The starting design was an 83-residue minibinder with three helices, modelled against Mediator of RNA polymerase II transcription subunit 22 from the suzukii subgroup of fruit flies.

Target: MANTPQAKHALLMSFKSQLSADVSSMLVNFEEILKMACRDRNGQIQETTQYEIDALEMQVRAANVVRAADSLMKLVNDLKEYHILNDFPGIDEELKKNCELLQAKTVEYDEKIGKLAQDMADELVALEEEFYEYGSRNLD

Starting binder: DDDDDDDDDRQRRREEAARRRPAAKLRGRIPPLAPGGGGSPVTRVIVLMLRLLIRALTSPDDDRRRRYAEILLRWLRRFADII

A model of the two together, with the target as the first chain:
Amino acid sequence: MANTPQAKHALLMSFKSQLSADVSSMLVNFEEILKMACRDRNGQIQETTQYEIDALEMQVRAANVVRAADSLMKLVNDLKEYHILNDFPGIDEELKKNCELLQAKTVEYDEKIGKLAQDMADELVALEEEFYEYGSRNLD
Amino acid sequence: DDDDDDDDDRQRRREEAARRRPAAKLRGRIPPLAPGGGGSPVTRVIVLMLRLLIRALTSPDDDRRRRYAEILLRWLRRFADII
């Protein structure tokens, strides 16, 4: 098996590239869906065919978002499983340093992303409480 | 002479239905968000982003939809900057 430091470095760089590609795909598709959903309908009359084309494009982009999200969650789980195993006896000193550096980066990412997740959860709760109270007239 | 309000209502309903089709596909793919953060932080971010996207796609008015979209785009940029 390719347990050389160069092979492990290439695997980790491939993981970073795949992660970046999944994030970019999510970003692009989310932006396009939101542009279509927020498109101003005032003063614009669309043909039925264009309306159906836009609906199909939103379906395709939503499927791309789901695919990218599934891939991203799988990559994160694989990386955590790889780090937990930590089963490289005979690793030379340079590879051990690179693994420690990547582990430190992983901790840093988890802290930053964990803070983001908490901020998002708090903001969503506050926003939905605002909208729930504002729209409570329609609950009857 | 002719007042064609019924066609305008049908067009508006078709446009709303078309906007909601992607939300239905997304809604079926979102795992439940565990309180207390039982999953990875990345999974929490992705699930929250998908939930906010569904809120934007199903919002009943333009002001709420735009606010959800602005917040979602800000979250997406922060996530991309970290990664």

Binder helix 1 lay along the target from Tyr51 to Asp70. Helices 2 and 3 rested on two largely nonpolar target stretches, Leu19 to Cys38 and Asp110 to Phe131, with several binder arginines reaching acidic side chains. All structures and outcomes here came from computer prediction, and none was checked by experiment.

Each round mutated the parent, meaning the best binder so far, and was compared with it.

## Round 1

With p.Arg21Pro, predicted binding was essentially unchanged, and the parent stayed. Arg21 in helix 1 had leaned on target Gln59, whereas proline found no steady partner. Binder Glu15 also lost its salt bridge to target Arg41, while binder Arg19 no longer sat near that like charge. These contacts were perhaps minor, or their effects cancelled.

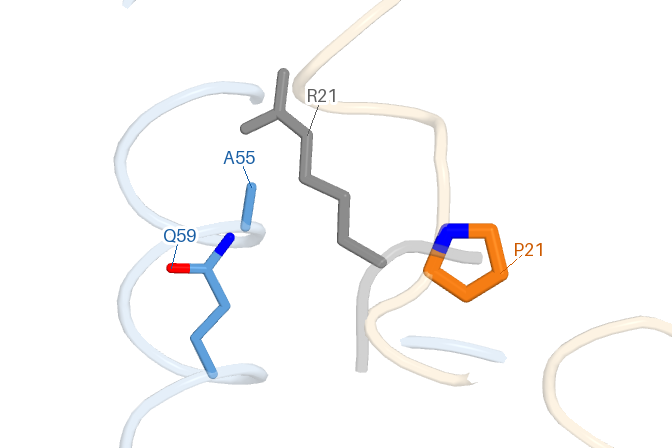
p.Arg21Pro beside target Ala55 and Gln59, with the old side chain gray, the new one orange and target residues blue. In every panel, a dashed line is a polar contact in that particular model; the discussion ignores those that don't recur across predictions.

## Round 2

Together, p.Arg55Gln and p.Arg74Trp were predicted to impair binding and were discarded. The arginines, in helices 2 and 3, had formed salt bridges with target Glu128 and Glu123, respectively. Neutral replacements cannot pair charges, a possible explanation, although the variant could not be placed reliably.

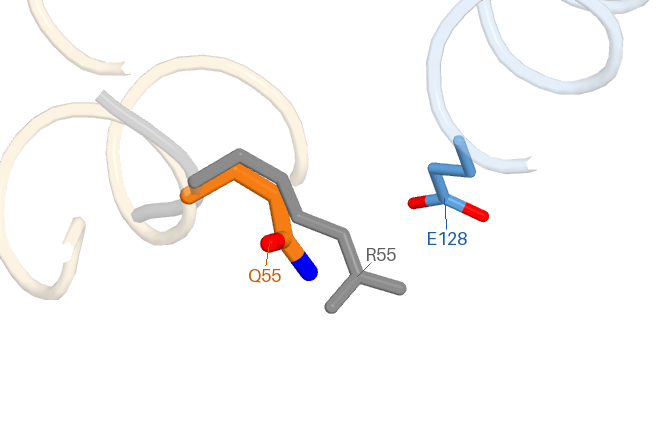
p.Arg55Gln with target Glu128.

## Round 3

The helix 3 mutations p.Tyr68Arg, p.Ala69Ser, p.Arg74Lys and p.Leu76Ala lowered predicted affinity and were dropped. Tyr68 had covered target Leu127 and Phe131, Ala69 had met target Leu34, and Leu76 had touched target Leu27 and Phe30. The new arrangement was uncertain. Lysine preserved the charge at 74, so lost nonpolar packing seemed the likelier cause.

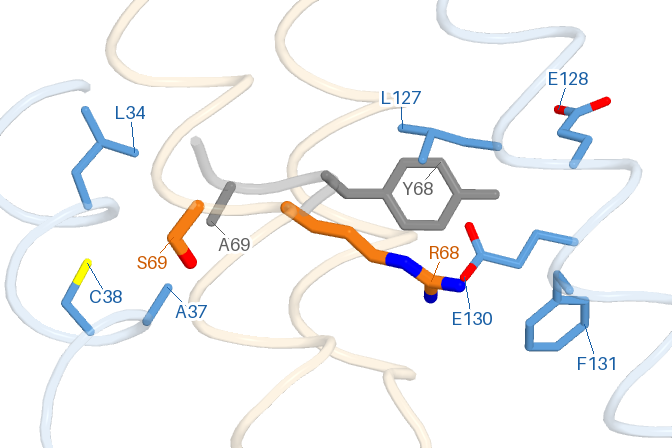
p.Tyr68Arg and p.Ala69Ser among target Leu34, Ala37, Leu127, Glu130 and Phe131.

## Round 4

Combining p.Leu48Val and p.Ala69Leu weakened the modelled interaction, so the parent remained. Leu48 in helix 2 had spanned target Ala117, Met120 and Ala121. Valine may have fallen short there, or leucine at 69 may have crowded target Leu34; no dependable structure emerged to distinguish these possibilities.

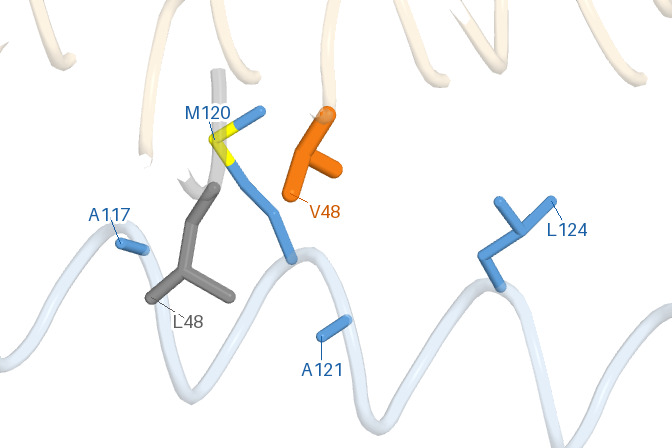
p.Leu48Val with target Ala117, Met120, Ala121 and Leu124.

## Round 5

p.Gln11Ala left predicted affinity about level and was not kept. Gln11 in helix 1 had only grazed target Gln46 and Tyr51. Alanine settled against target Ile45 while binder Glu15 left target Tyr51, apparently an even trade.

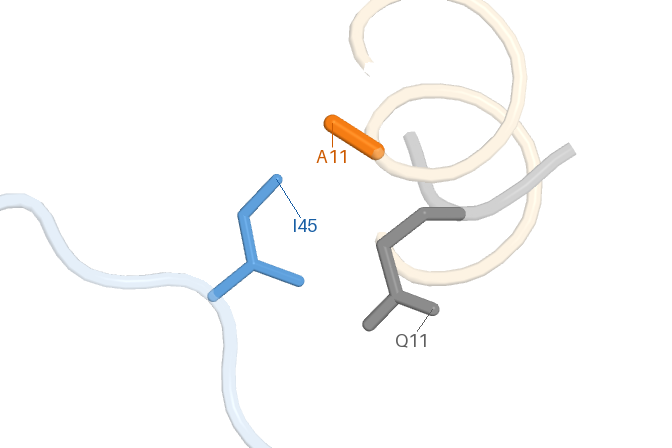
p.Gln11Ala near target Ile45, with the old binder laid onto the new pose.

## Round 6

Predicted binding was reduced by p.Phe79Ala, which was rejected. The ring, late in helix 3, had joined target Val23, Leu72 and Leu116. The variant's placement was uncertain, but a methyl group probably could not fill that hydrophobic space.

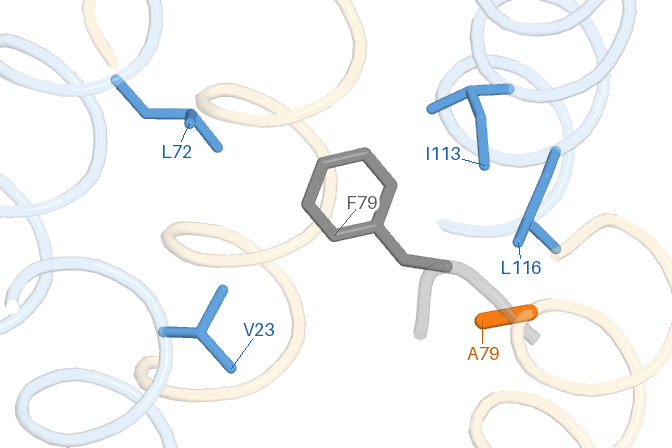
p.Phe79Ala among target Val23, Leu72, Ile113 and Leu116.

## Round 7

The variant carrying p.Arg13Asn, p.Leu26Arg, p.Ile71Leu and p.Ile82Trp ranked worse and was set aside. Arg13 had no lasting partner, and Ile71 had touched target Leu127. Leu26 had rested on target Ala62 and Val66, and Ile82 on target Lys112, Ile113 and Leu116. Charge at 26 or bulk at 82 might have disturbed these patches, but no trustworthy pose was found.

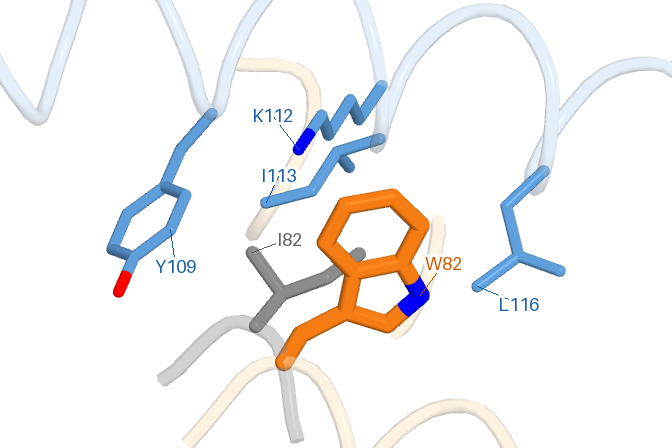
p.Ile82Trp beside target Tyr109, Lys112, Ile113 and Leu116.

## Round 8

On its own, p.Leu72Arg was predicted to impair binding and was not retained. Leu72 in binder helix 3 had nestled against target Phe30 and Leu34. The new contacts were unresolved, but burying a charge against these oily side chains would probably be costly.

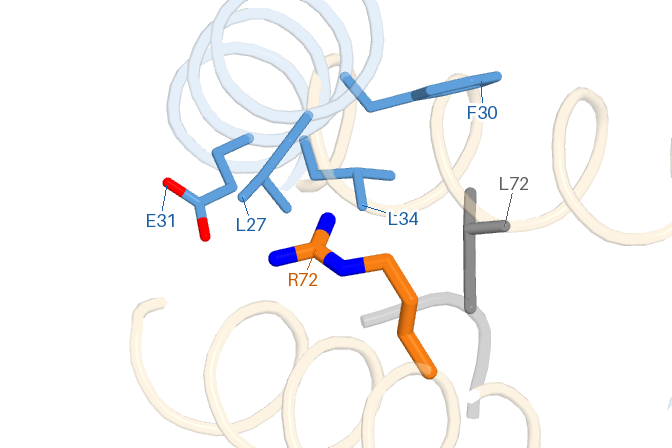
p.Leu72Arg laid onto the parent's pose, with target Leu27, Phe30, Glu31 and Leu34.

## Round 9

With p.Leu52Met, predicted affinity rose, and the variant became the parent. Leucine in helix 2 had hardly reached target Leu124, whereas methionine packed against it. The longer, flexible, nonpolar chain probably closed a gap. Binder Lys25 and Ile71 also gained contacts with target Ala63 and Glu123, respectively.

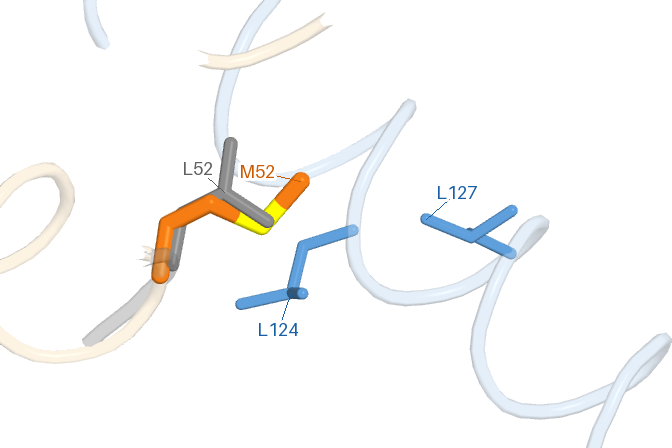
p.Leu52Met with target Leu124 and Leu127.

## Round 10

Introducing p.Glu15Asp, p.Pro31Phe, p.Val42Asn and p.Phe79Tyr sharply reduced predicted binding, and none was kept. Glu15 had brushed target Tyr51, and Pro31 had touched target Met73. Val42 had packed against target Leu72 and Ile113, and Phe79 against target Leu72 and Leu116. Adding polar groups to that hydrophobic cluster was a plausible cause, though the complex could not be modelled confidently.

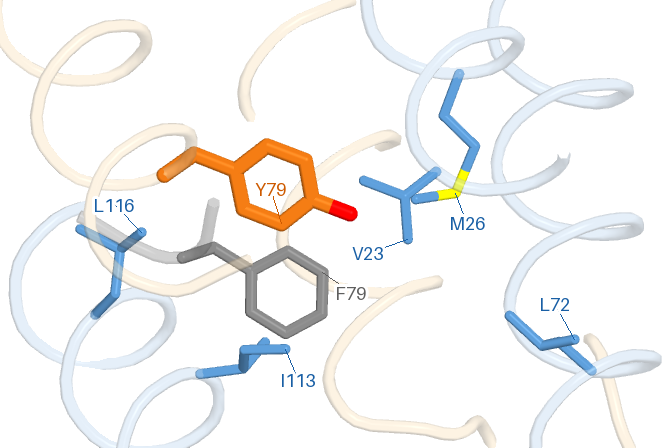
p.Phe79Tyr among target Val23, Met26, Leu72, Ile113 and Leu116.

## Round 11

The modelled interaction got weaker with p.Arg14Trp, p.Pro22Trp, p.Leu48Val and p.Leu73Ser, leaving the parent in place. Trp14 touched target Tyr51 and Ala55 but lacked arginine's hydrogen bond to the tyrosine. Trp22 kept target Met58 and exchanged Gln59 for Ala55. Of Leu48's three target partners, Val48 retained only Met120, while Ser73 lost target Glu31 and scarcely met Leu34. The smaller side chains may have given up more than the tryptophans supplied.

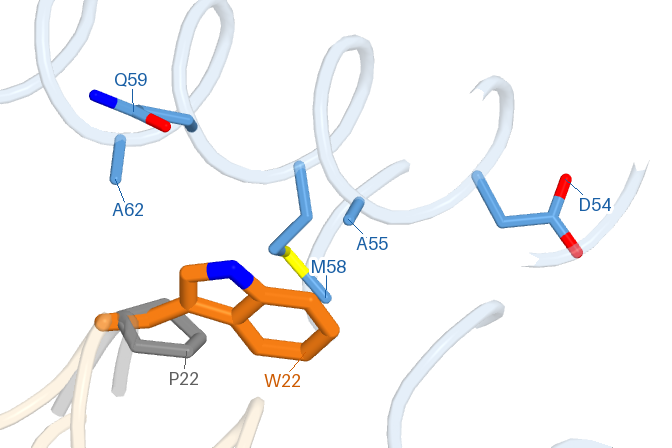
p.Pro22Trp with target Asp54, Ala55, Met58, Gln59 and Ala62.

## Round 12

Predicted affinity fell steeply with p.Leu57Arg, which was discarded. Leu57 in helix 2 had rested on target Ile33. The binder shifted, and arginine instead lay against target Tyr51, Asp54, Ala55 and Met58, while helix 1 lost several contacts. The nonpolar site apparently could not accommodate a long, charged side chain.

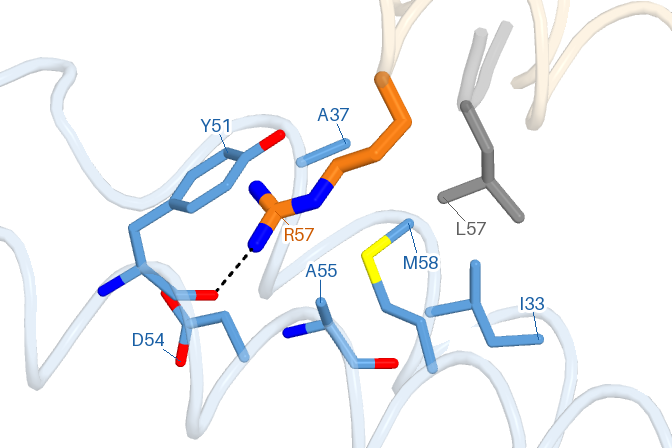
p.Leu57Arg with target Ile33, Ala37, Tyr51, Asp54, Ala55 and Met58.

## Round 13

The pair p.Ile71Arg and p.Ile82Ala improved predicted binding, giving a new parent. Both helix 3 positions loosened: Arg71 only skimmed target Glu123 and Leu127, and Ala82 only skimmed target Tyr109, Lys112 and Ile113. Binder Arg74 lost its salt bridge too, suggesting it was dispensable here. Binder Gln11 gained packing on target Ile45 and a hydrogen bond to the backbone of target Gln44. Arginine may have suited the acidic surroundings, but the local contacts did not explain the gain.

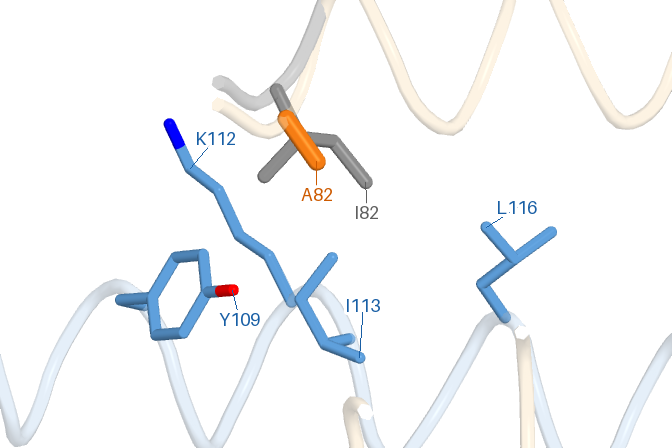
p.Ile82Ala beside target Tyr109, Lys112, Ile113 and Leu116.

## Round 14

With p.Arg55Ile and p.Ala80Gly, the design ranked far worse and was dropped. Ala80 had made only glancing contact with target Val23, whereas Arg55 had both packed and paired charges with target Glu128. No reliable pose emerged, but as in round 2, losing that salt bridge was a plausible cause.

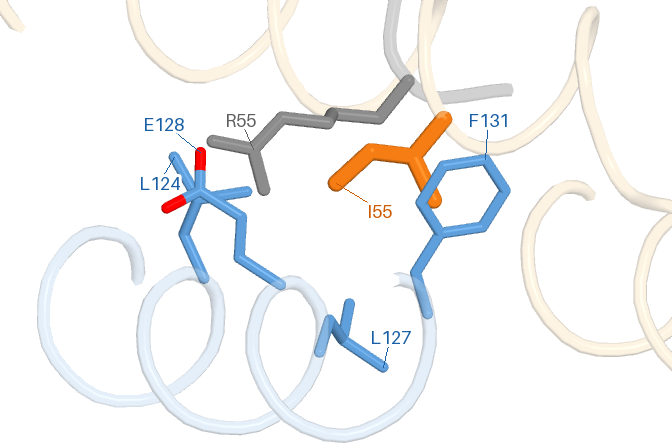
p.Arg55Ile with target Leu124, Leu127, Glu128 and Phe131.

## Round 15

p.Asp7Pro and p.Arg67Gln greatly weakened the modelled interaction and were not carried forward. Asp7 had touched target Ile45, and Arg67 had formed a salt bridge with target Glu130; neither replacement held a steady contact. Binder Gln11 lost its hydrogen bonds, and target Asp40 gained a salt bridge with binder Arg65 but also a like-charged neighbor, binder Asp62. Either mutation could have driven the decline.

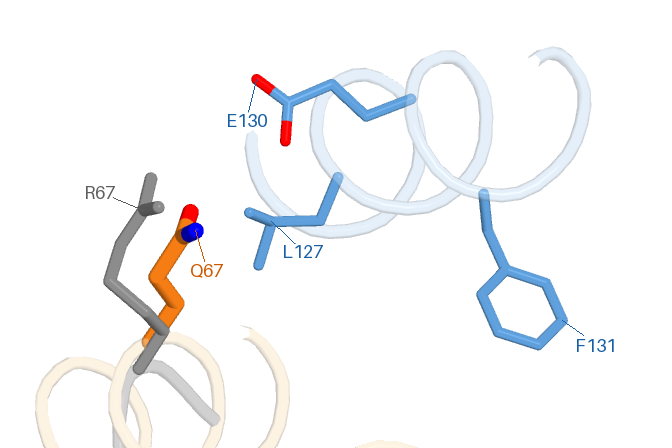
p.Arg67Gln with target Leu127, Glu130 and Phe131.

## Round 16

Predicted binding was improved by p.Lys25Gln, p.Leu73Arg, p.Trp75Asn and p.Ala80Gly, and all four entered the parent. Gln25 gave up target Ala63 but hydrogen-bonded to the backbone of target Gln59. Arg73 kept leucine's packing on target Glu31 and Leu34 and added a salt bridge to the glutamate. Asn75 preserved tryptophan's contact with target Met120 and hydrogen bond to target Glu123, while Gly80 remained marginal. The added polar bonds may have helped, though no mutation was isolated. Glycine's tolerance here strengthened the suspicion that Arg55 mattered in round 14.

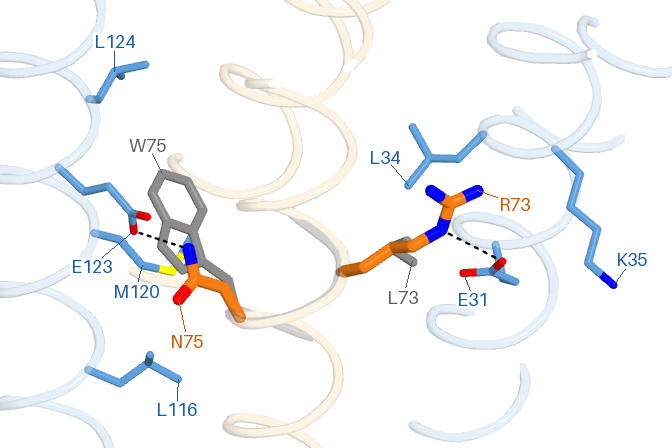
p.Trp75Asn and p.Leu73Arg with target Glu31, Leu34, Met120 and Glu123.

## Round 17

The combination of p.Arg27Ala, p.Leu33Pro, p.Pro41Asn and p.Tyr68Arg lowered predicted affinity and was rejected. Positions 27 and 33 had little or no target contact before or after. Asn41 replaced proline's packing on target Asp110 with a hydrogen bond. Arg68 kept target Leu127 and paired with Glu130, but lost Phe131. Binder Arg64 and Arg67 also stopped packing on that ring, and binder Leu72 left target Phe30. The new polar bonds apparently did not repay the lost packing.

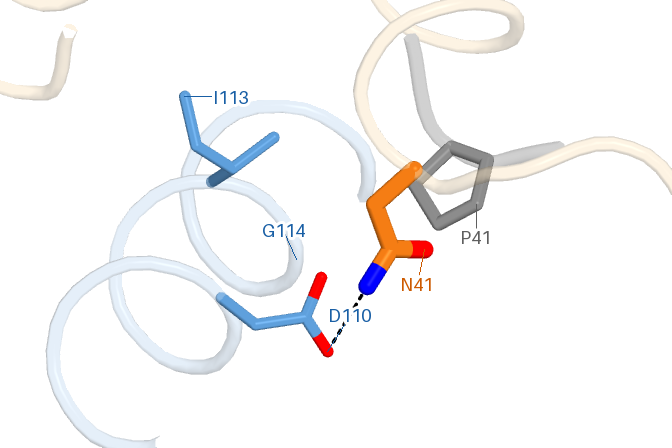
p.Pro41Asn with target Asp110, Ile113 and Gly114.

## The resulting design

The best design came from round 16 and combined the mutations of rounds 9, 13 and 16. It ranked far better than the start, with a confidently predicted interface in which binder Arg71 now formed a salt bridge with target Glu123.

Final binder: DDDDDDDDDRQRRREEAARRRPAAQLRGRIPPLAPGGGGSPVTRVIVLMLRMLIRALTSPDDDRRRRYAERLRRNLRRFGDAI

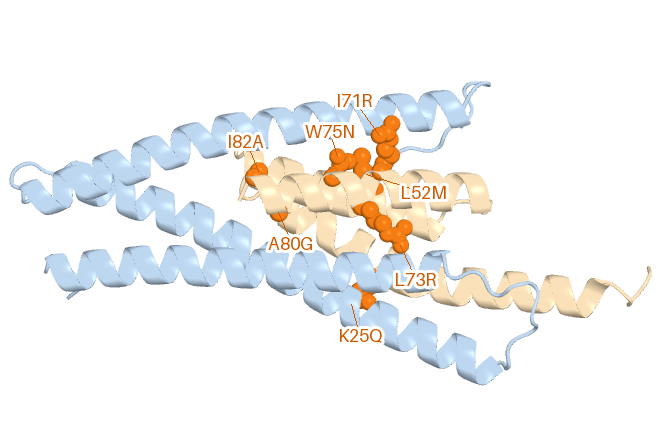
The final complex, with the target pale blue, the binder pale orange and side chains differing from the start as orange spheres.

For this target, the predictions favored a hydrophobic center. Single mutations supported binder Met52 against target Leu124, Leu57 near target Ile33, Leu72 against target Phe30 and Leu34, and a large nonpolar residue such as Phe79 against target Val23 and Leu116. Combined mutations suggested, less firmly, keeping Val42, Leu48, Tyr68 and Leu76.

Around that center, the models favored binder arginines at 55, 67, 71 and 73, facing target Glu128, Glu130, Glu123 and Glu31, respectively, along with hydrogen-bonding side chains at 25 and 75, although none was tested alone. They disfavored charge at 57 or 72, shrinking Phe79 and, more tentatively, trading nonpolar packing for polar bonds or removing the charge at 55 or 67.